Mutating a nanobody against a BlaI/MecI/CopY family regulator

The target is a BlaI/MecI/CopY family transcriptional regulator from Spiroplasma, possibly a single domain of it.

Target sequence: MEQIKILEIINRWGYLNTEQIALLLNKNNATVDTLIRILNNKKLIRVDQLTKKNIYTLSSLGNRKLGKKSKNIRINYNRLGAKLR

Starting nanobody, numbered sequentially along the chain: QVQLQESGGGLVQPGGSLRLSCAASGSISFIALMGWYRQAPGKQREQVATITDDGSTTYADSVKGRFTISRDNAKNTVYLQMNSLKPEDTAVYYCNALYRDSWGNPNVSWGQGTQVTVSS

Co-folded model of the target and the binder:
């Protein structure tokens, strides 16, 4: 149930980080990070590490679990505090 | 980005009331959720109340029946009416907002916090 809710809000927003998911679900960051680890191990999400805070998008498997097609997700890294290389 | 400014904190006796306000300003496309959180010394931050853009609310069990969250969408302002205050309500109260910025990205802003002290 909570795993599906996380997939649904990531789908709705395109991508989210831990704090944003925690606020939407009214959970603490540690609980969300645990659920994120489970979803990542199931290959239902992708982890983007180009920013200071990891952001999460749905994999194609994650979208199929919701009965949805994969989307092209536009991420504006300049507004997310990208790690400078 | 969006700036949040809290006001209304202070010192109050047990059983008293305070009204907190939090005004959002800046480049805002849409605010989906505003909320109040609190952190007492040595404790983790906890949710107090949230309100969505359509008026749906959530409250922590410890404040139900005593606190009321409300929102003025025209002013981009959220309020927390705190009645029947107890010493255990003593904390720094923070507001936040989850919004889409002008670039369409999901984003969260937090205020600087306002102190609420409930003591005899």

All structures and outcomes here are computed rather than measured, and may not reflect real binding.

The first design mutates the binder's CDR3 loop, changing tryptophan 103 to phenylalanine and asparagine 105 to serine. Trp103 packs against target Arg79, while Asn105 touches and hydrogen-bonds to target Tyr15. This binder is predicted to perform like the starting design, which remains the running best. Phe103 still meets Arg79, and Ser105 keeps the hydrogen bond without the packing, so smaller side chains seem adequate.

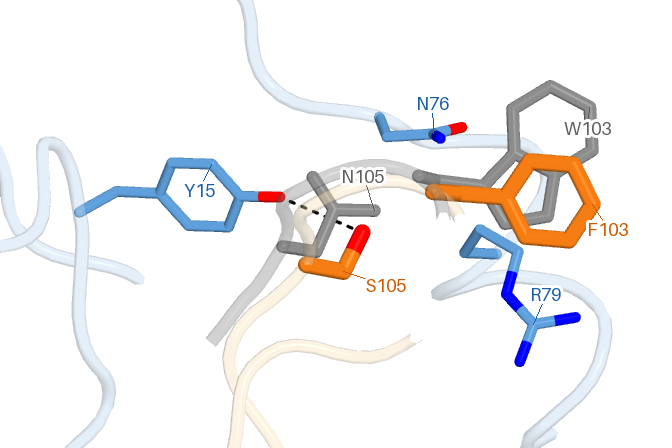
Tryptophan 103 to phenylalanine and asparagine 105 to serine near target Tyr15 and Arg79, with old side chains gray, new ones orange and target residues blue. The close-ups each come from a single predicted structure, whose polar contacts are dashed; only those that persist from model to model count as bonds in the text.

The second design changes asparagine 96 to arginine and asparagine 105 to lysine. Asn96 grazes target Leu23, and Asn105 bonds to target Tyr15. The mutations make the binder less sticky in the prediction and are dropped. No reliable pose emerges. Long, positive side chains may suit neither the greasy Leu23 nor the neighborhood of target Arg79.

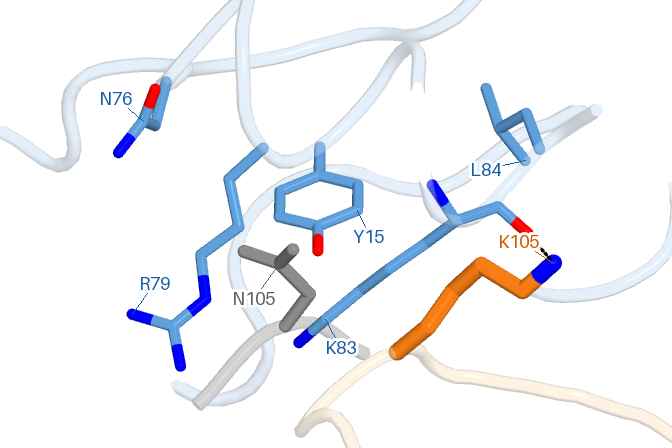
Asparagine 105 to lysine, with target Tyr15, Asn76 and Arg79.

Next come leucine 98 to lysine and aspartate 101 to glutamine. Leu98 nestles among target Trp13, Gln20 and Leu24, while Asp101 has no lasting contact. The computed verdict is a loss, with no dependable pose. Burying a charge in a largely nonpolar patch is costly, which makes Lys98 the likelier cause.

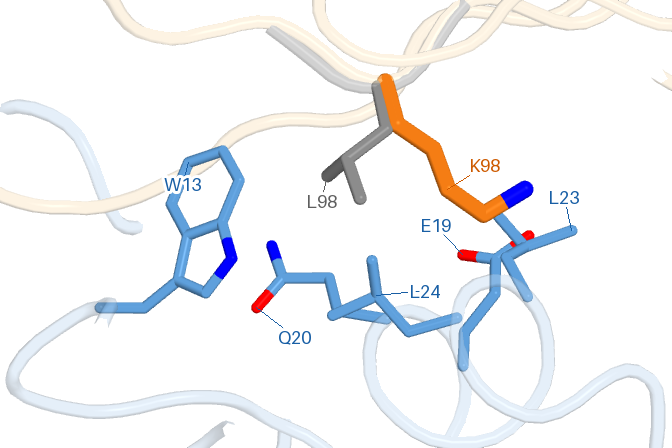
Leucine 98 to lysine, overlaid on the earlier pose, with target Trp13, Gln20 and Leu24.

The fourth design changes leucine 33 to phenylalanine in CDR1 and proline 106 to glutamate. Leu33 rests on target Leu23. Pro106 lies against target Trp13, Tyr15 and Leu16, and its backbone hydrogen-bonds to target Gln20. Introduced into the running best, the pair produces a predicted loss in binding, and the placement becomes uncertain. Glutamate probably sacrifices proline's rigidity and nonpolar surface, and phenylalanine may be too bulky.

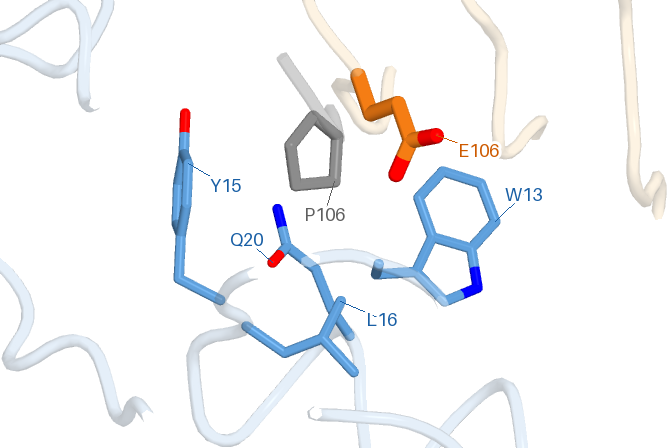
Proline 106 to glutamate, overlaid on the earlier pose, with target Trp13, Tyr15 and Leu16.

The fifth design changes tyrosine 99 to serine and arginine 100 to asparagine. Tyr99 only brushes target Trp13, whereas Arg100 lies against it and hydrogen-bonds to the backbone of target Arg12. This binder is expected to underperform the running best and finds no convincing pose. Asparagine is probably too short to do both of arginine's jobs, though Ser99 may contribute.

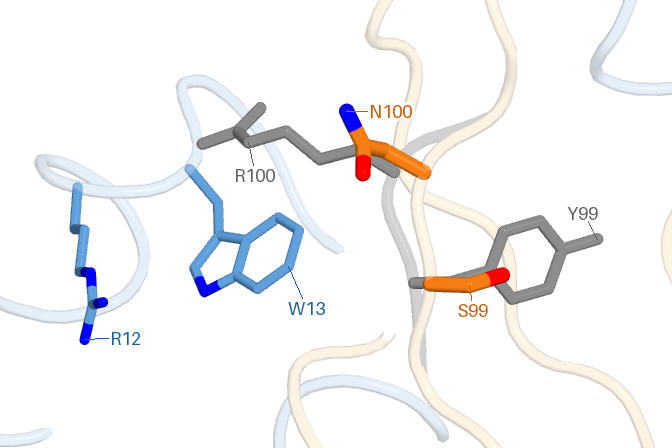
Arginine 100 to asparagine and tyrosine 99 to serine, overlaid on the earlier pose, with target Arg12 and Trp13.

The sixth design changes serine 29 to arginine in CDR1 and asparagine 105 to glycine. Ser29 has no regular partner, and Asn105 bonds to target Tyr15. The modelled binder is much stickier and becomes the running best, carrying both mutations forward. Arg29 makes no stable contact, and Gly105 hardly reaches Tyr15. Binder Leu98 gains target Leu23, while framework Tyr37 and Gln47 stop packing on target Leu23 and Asn26, respectively. These contacts do not explain so large a gain, but glycine may let the loop turn more comfortably.

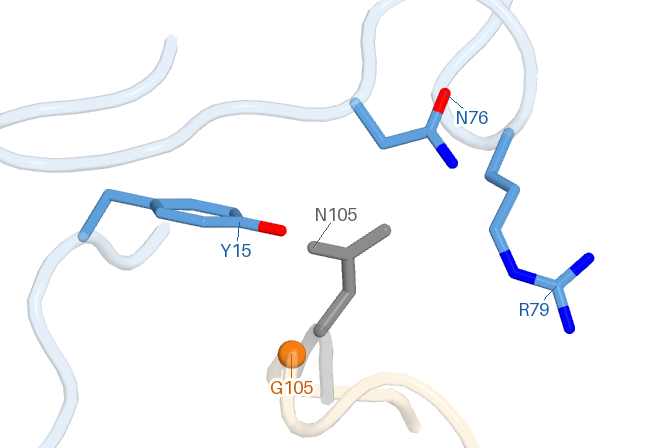
Asparagine 105 to glycine, with target Tyr15, Asn76 and Arg79.

The seventh design changes asparagine 96 to threonine and tyrosine 99 to threonine. The old residues skim target Leu23 and Trp13, respectively. The predicted verdict is a loss. Both threonines stay marginal, and binder Leu98 loses target Gln20 and Leu23, although binder Tyr37, Gln47 and Val108 gain packing. Positions 96 and 99 may therefore help to position Leu98.

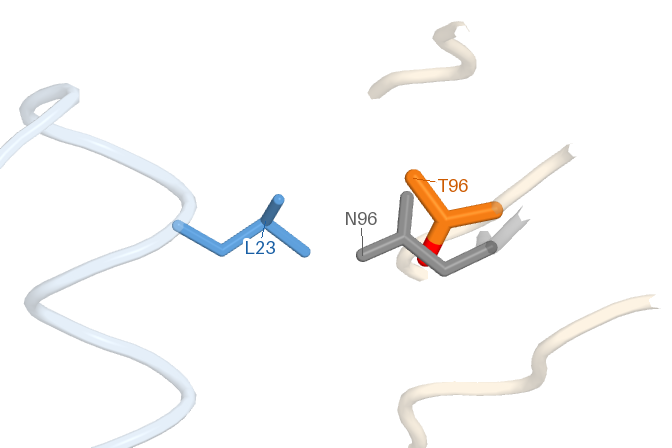
Asparagine 96 to threonine, beside target Leu23.

The eighth design changes tyrosine 99 to tryptophan and asparagine 107 to aspartate. Tyr99 is at the edge of target Trp13, and Asn107 at the edge of target Gln20. Together the mutations produce a large loss in computed binding, leaving no trustworthy pose. Such faint contacts cannot account for this, but the larger ring or new charge might disturb the loop.

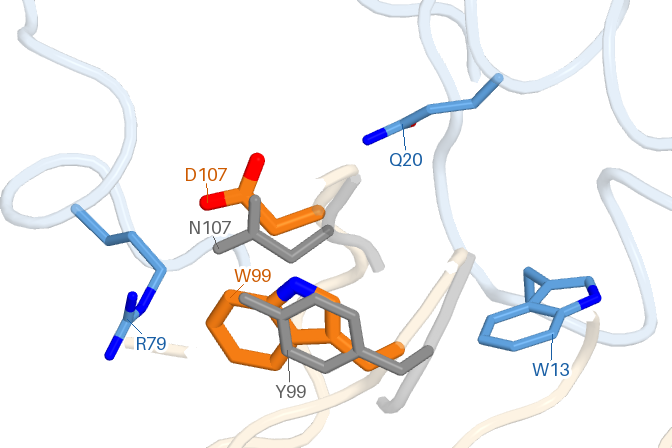
Asparagine 107 to aspartate and tyrosine 99 to tryptophan, with target Trp13, Gln20 and Arg79.

The ninth design changes leucine 98 to isoleucine and serine 102 to leucine. Leu98 now contacts target Trp13, Gln20, Leu23 and Leu24, while Ser102 has no consistent partner. This binder is predicted to fall far below the running best and cannot be placed with confidence. Isoleucine is just as greasy but branches nearer the backbone, so shape may matter, unless Leu102 is responsible.

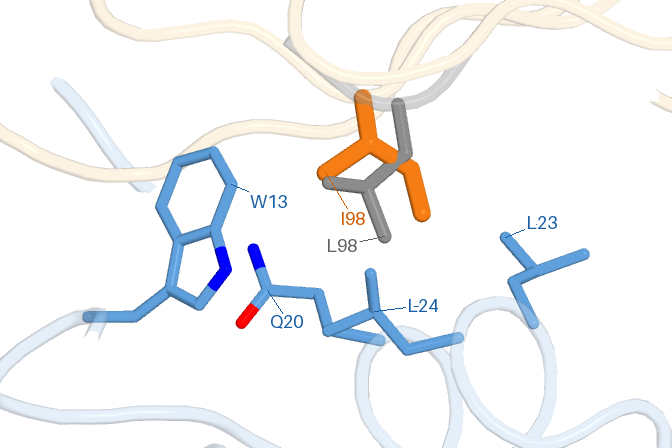
Leucine 98 to isoleucine, with target Trp13, Gln20, Leu23 and Leu24.

The tenth design changes leucine 33 to isoleucine and, in CDR2, threonine 58 to asparagine. Leu33 sits on target Leu23, and Thr58 scarcely meets target Asn26. The pair makes the binder stickier in the model, and both mutations enter the running best. Ile33 reaches target Leu24 as well as Leu23, Asn58 packs against and hydrogen-bonds to Asn26, and binder Val108 gains target Glu19. Broader nonpolar packing and a pairing of amides could each help.

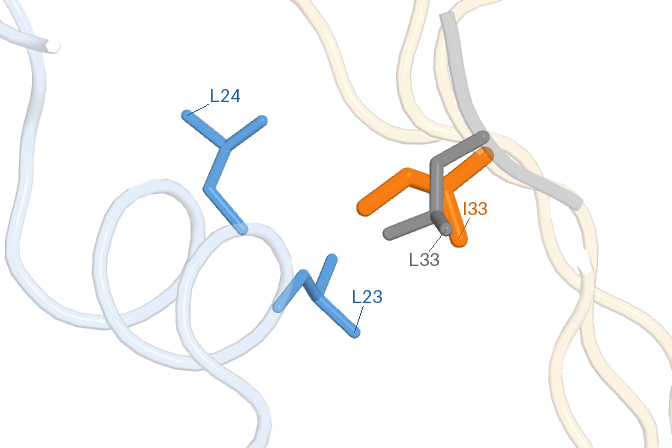
Leucine 33 to isoleucine, with target Leu23 and Leu24.

The eleventh design changes aspartate 101 to glutamine and valine 108 to arginine. Asp101 just reaches target Arg79, and Val108 leans on target Glu19 and Leu23. The computed verdict is a heavy loss, without a reliable pose. Arginine could in principle pair with Glu19, but may crowd the spot that compact valine fills. Gln101 also removes a negative charge near Arg79.

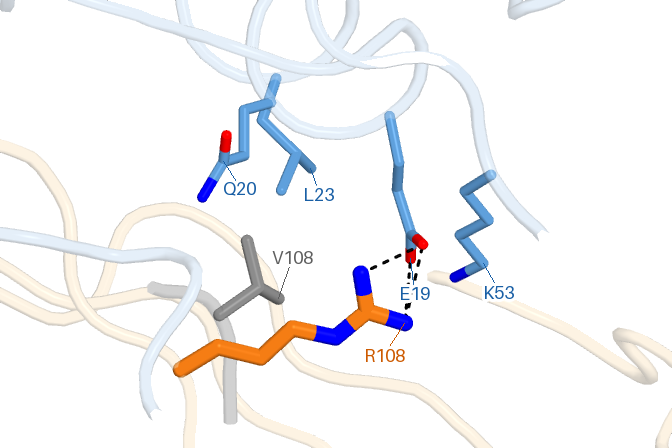
Valine 108 to arginine, with target Glu19, Gln20 and Leu23.

The twelfth design changes asparagine 58 to alanine and leucine 98 to tyrosine. Asn58 bonds to target Asn26, and Leu98 fits against target Gln20, Leu23 and Leu24. Introduced into the running best, they produce a steep predicted loss and an unsettled pose. Alanine's side chain cannot hydrogen-bond, and tyrosine probably overfills the space that suits leucine.

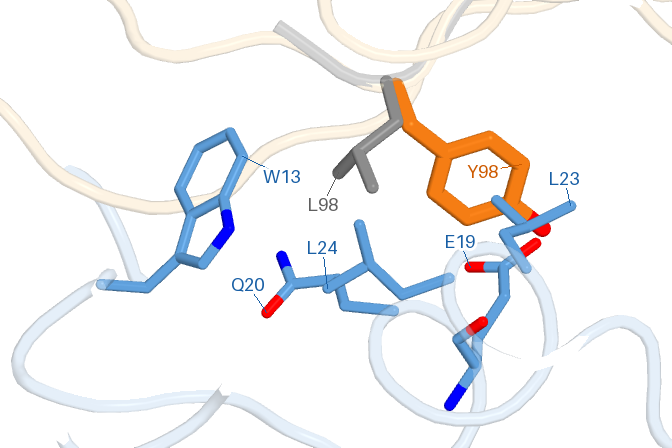
Leucine 98 to tyrosine, overlaid on the earlier pose, with target Trp13, Gln20, Leu23 and Leu24.

The thirteenth design changes phenylalanine 30 to serine and tryptophan 103 to arginine. Phe30, in CDR1, has no persistent contact, and Trp103 packs against target Arg79. This binder is expected to outperform the running best and replaces it, keeping both mutations. Ser30 stays free, Arg103 merely grazes target Asn76, and binder Pro106 loses its backbone bond to target Gln20. The gain may be indirect, since binder Asp101 and Asn107 now engage Arg79 in place of the tryptophan.

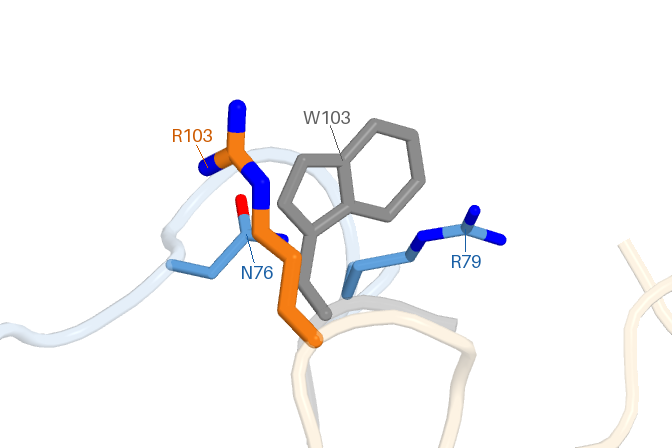
Tryptophan 103 to arginine, with target Asn76 and Arg79.

The fourteenth design changes glycine 105 to asparagine and asparagine 107 to glutamine. Gly105 lightly touches target Tyr15, while Asn107 rests on target Arg79 and hydrogen-bonds to its backbone. The modelled binder is far less sticky. Asn105 restores the Tyr15 contacts and binder Pro106 regains its bond to target Gln20, but Gln107 only brushes Gln20 and Arg79. The restored bonds apparently cannot offset giving up glycine's flexibility or Asn107's fit.

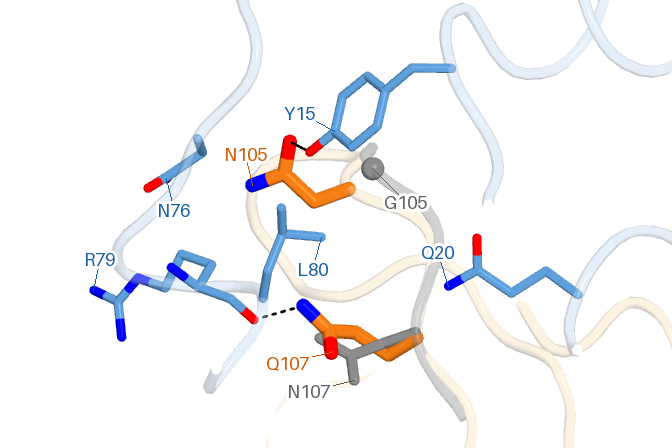
Glycine 105 to asparagine and asparagine 107 to glutamine, with target Tyr15, Gln20 and Arg79.

The fifteenth design pairs alanine 32 to serine, in CDR1, with asparagine 107 to glutamine. Ala32 sits against target Trp13, and Asn107 holds target Arg79. The predicted verdict is a large loss. Ser32 still meets Trp13, and Gln107 keeps the Arg79 contacts while adding target Leu80. Binder Tyr37 and Pro106 regain contacts, but binder Leu98 loses target Leu23. The contacts give no clear explanation, although both designs with Gln107 fare poorly, suggesting that its extra length is unhelpful.

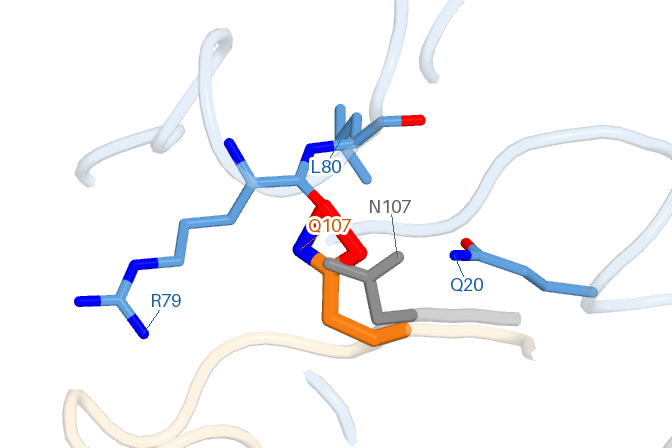
Asparagine 107 to glutamine, with target Gln20, Arg79 and Leu80.

The sixteenth design changes serine 27 to valine and arginine 100 to isoleucine. Ser27, in CDR1, lacks a steady partner, while Arg100 engages target Trp13 and the Arg12 backbone. The mutations produce a sharp drop in expected binding, with no credible pose. Isoleucine's side chain offers no hydrogen bond, so, like asparagine earlier, it probably cannot stand in for arginine.

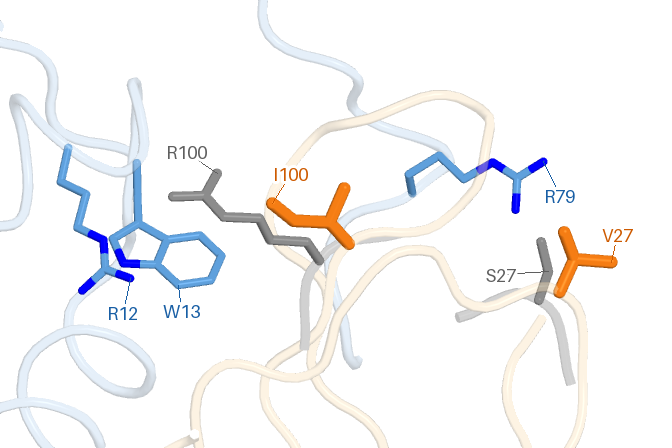
Arginine 100 to isoleucine and serine 27 to valine, with target Arg12 and Trp13.

The seventeenth design changes asparagine 96 to isoleucine and glycine 105 to leucine. The old residues make only glancing contact with target Leu23 and Tyr15, respectively. This binder is predicted to underperform the running best by far, and its placement is unresolved. Leucine may hinder a turn that prefers a small residue, though every design altering Asn96 also loses ground.

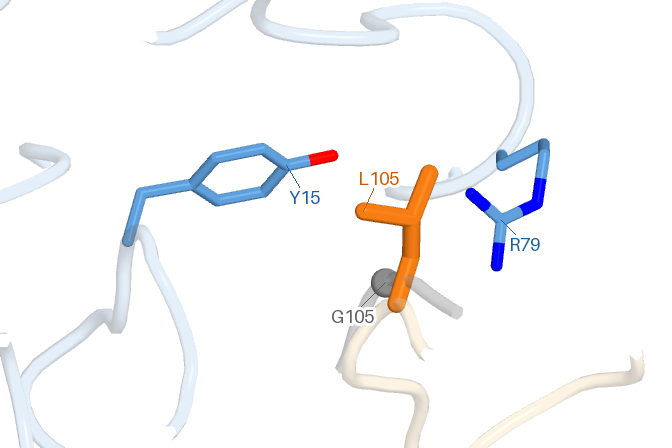
Glycine 105 to leucine, with target Tyr15 and Arg79.

The eighteenth design changes aspartate 101 to tryptophan and serine 102 to glutamine. Asp101 packs against target Arg79 and forms a salt bridge with it, while Ser102 hardly touches that residue. The binder is much less sticky in the prediction and has no dependable pose. Losing the charge pair is a plausible cause, as is the added bulk.

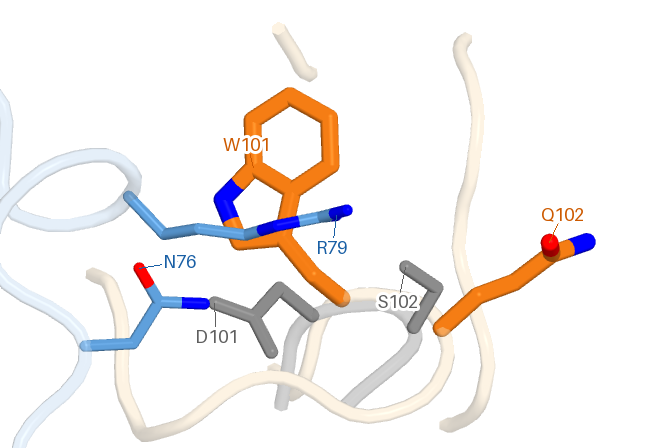
Aspartate 101 to tryptophan and serine 102 to glutamine, with target Asn76 and Arg79.

The best overall is the thirteenth design, which carries Arg29, Ser30, Ile33, Asn58, Arg103 and Gly105. It is predicted to bind far better than the starting nanobody, with moderate confidence in its interface.

Final sequence: QVQLQESGGGLVQPGGSLRLSCAASGSIRSIAIMGWYRQAPGKQREQVATITDDGSTNYADSVKGRFTISRDNAKNTVYLQMNSLKPEDTAVYYCNALYRDSRGGPNVSWGQGTQVTVSS

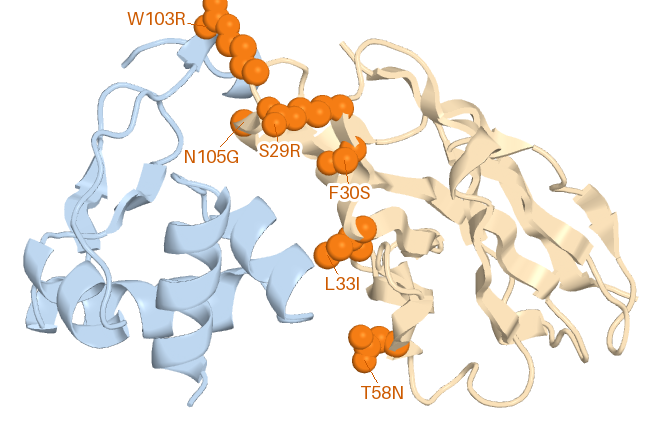
The final complex, with the target pale blue, the binder pale orange and side chains that differ from the start as orange spheres.

Because the mutations come in pairs, individual preferences remain inferences. The predictions favor compact nonpolar side chains over target Trp13, Tyr15, Leu16, Leu23 and Leu24, supplied by binder Leu98, Pro106, Ala32, Ile33 and Val108. Around this patch they favor polar partners of suitable reach: binder Arg100 for the target's Arg12 backbone and Trp13 ring, binder Asp101 and Asn107 for target Arg79, binder Gln47 and Asn58 for target Asn26, and binder Trp110 for target Glu19.

They also favor glycine at binder position 105 and retaining Asn96 and Tyr99, perhaps for the shape of the loop. They disfavor charges or large rings on the nonpolar patch, replacing Leu98 or Arg100, and lengthening the side chains at 105 and 107, even when doing so adds contacts.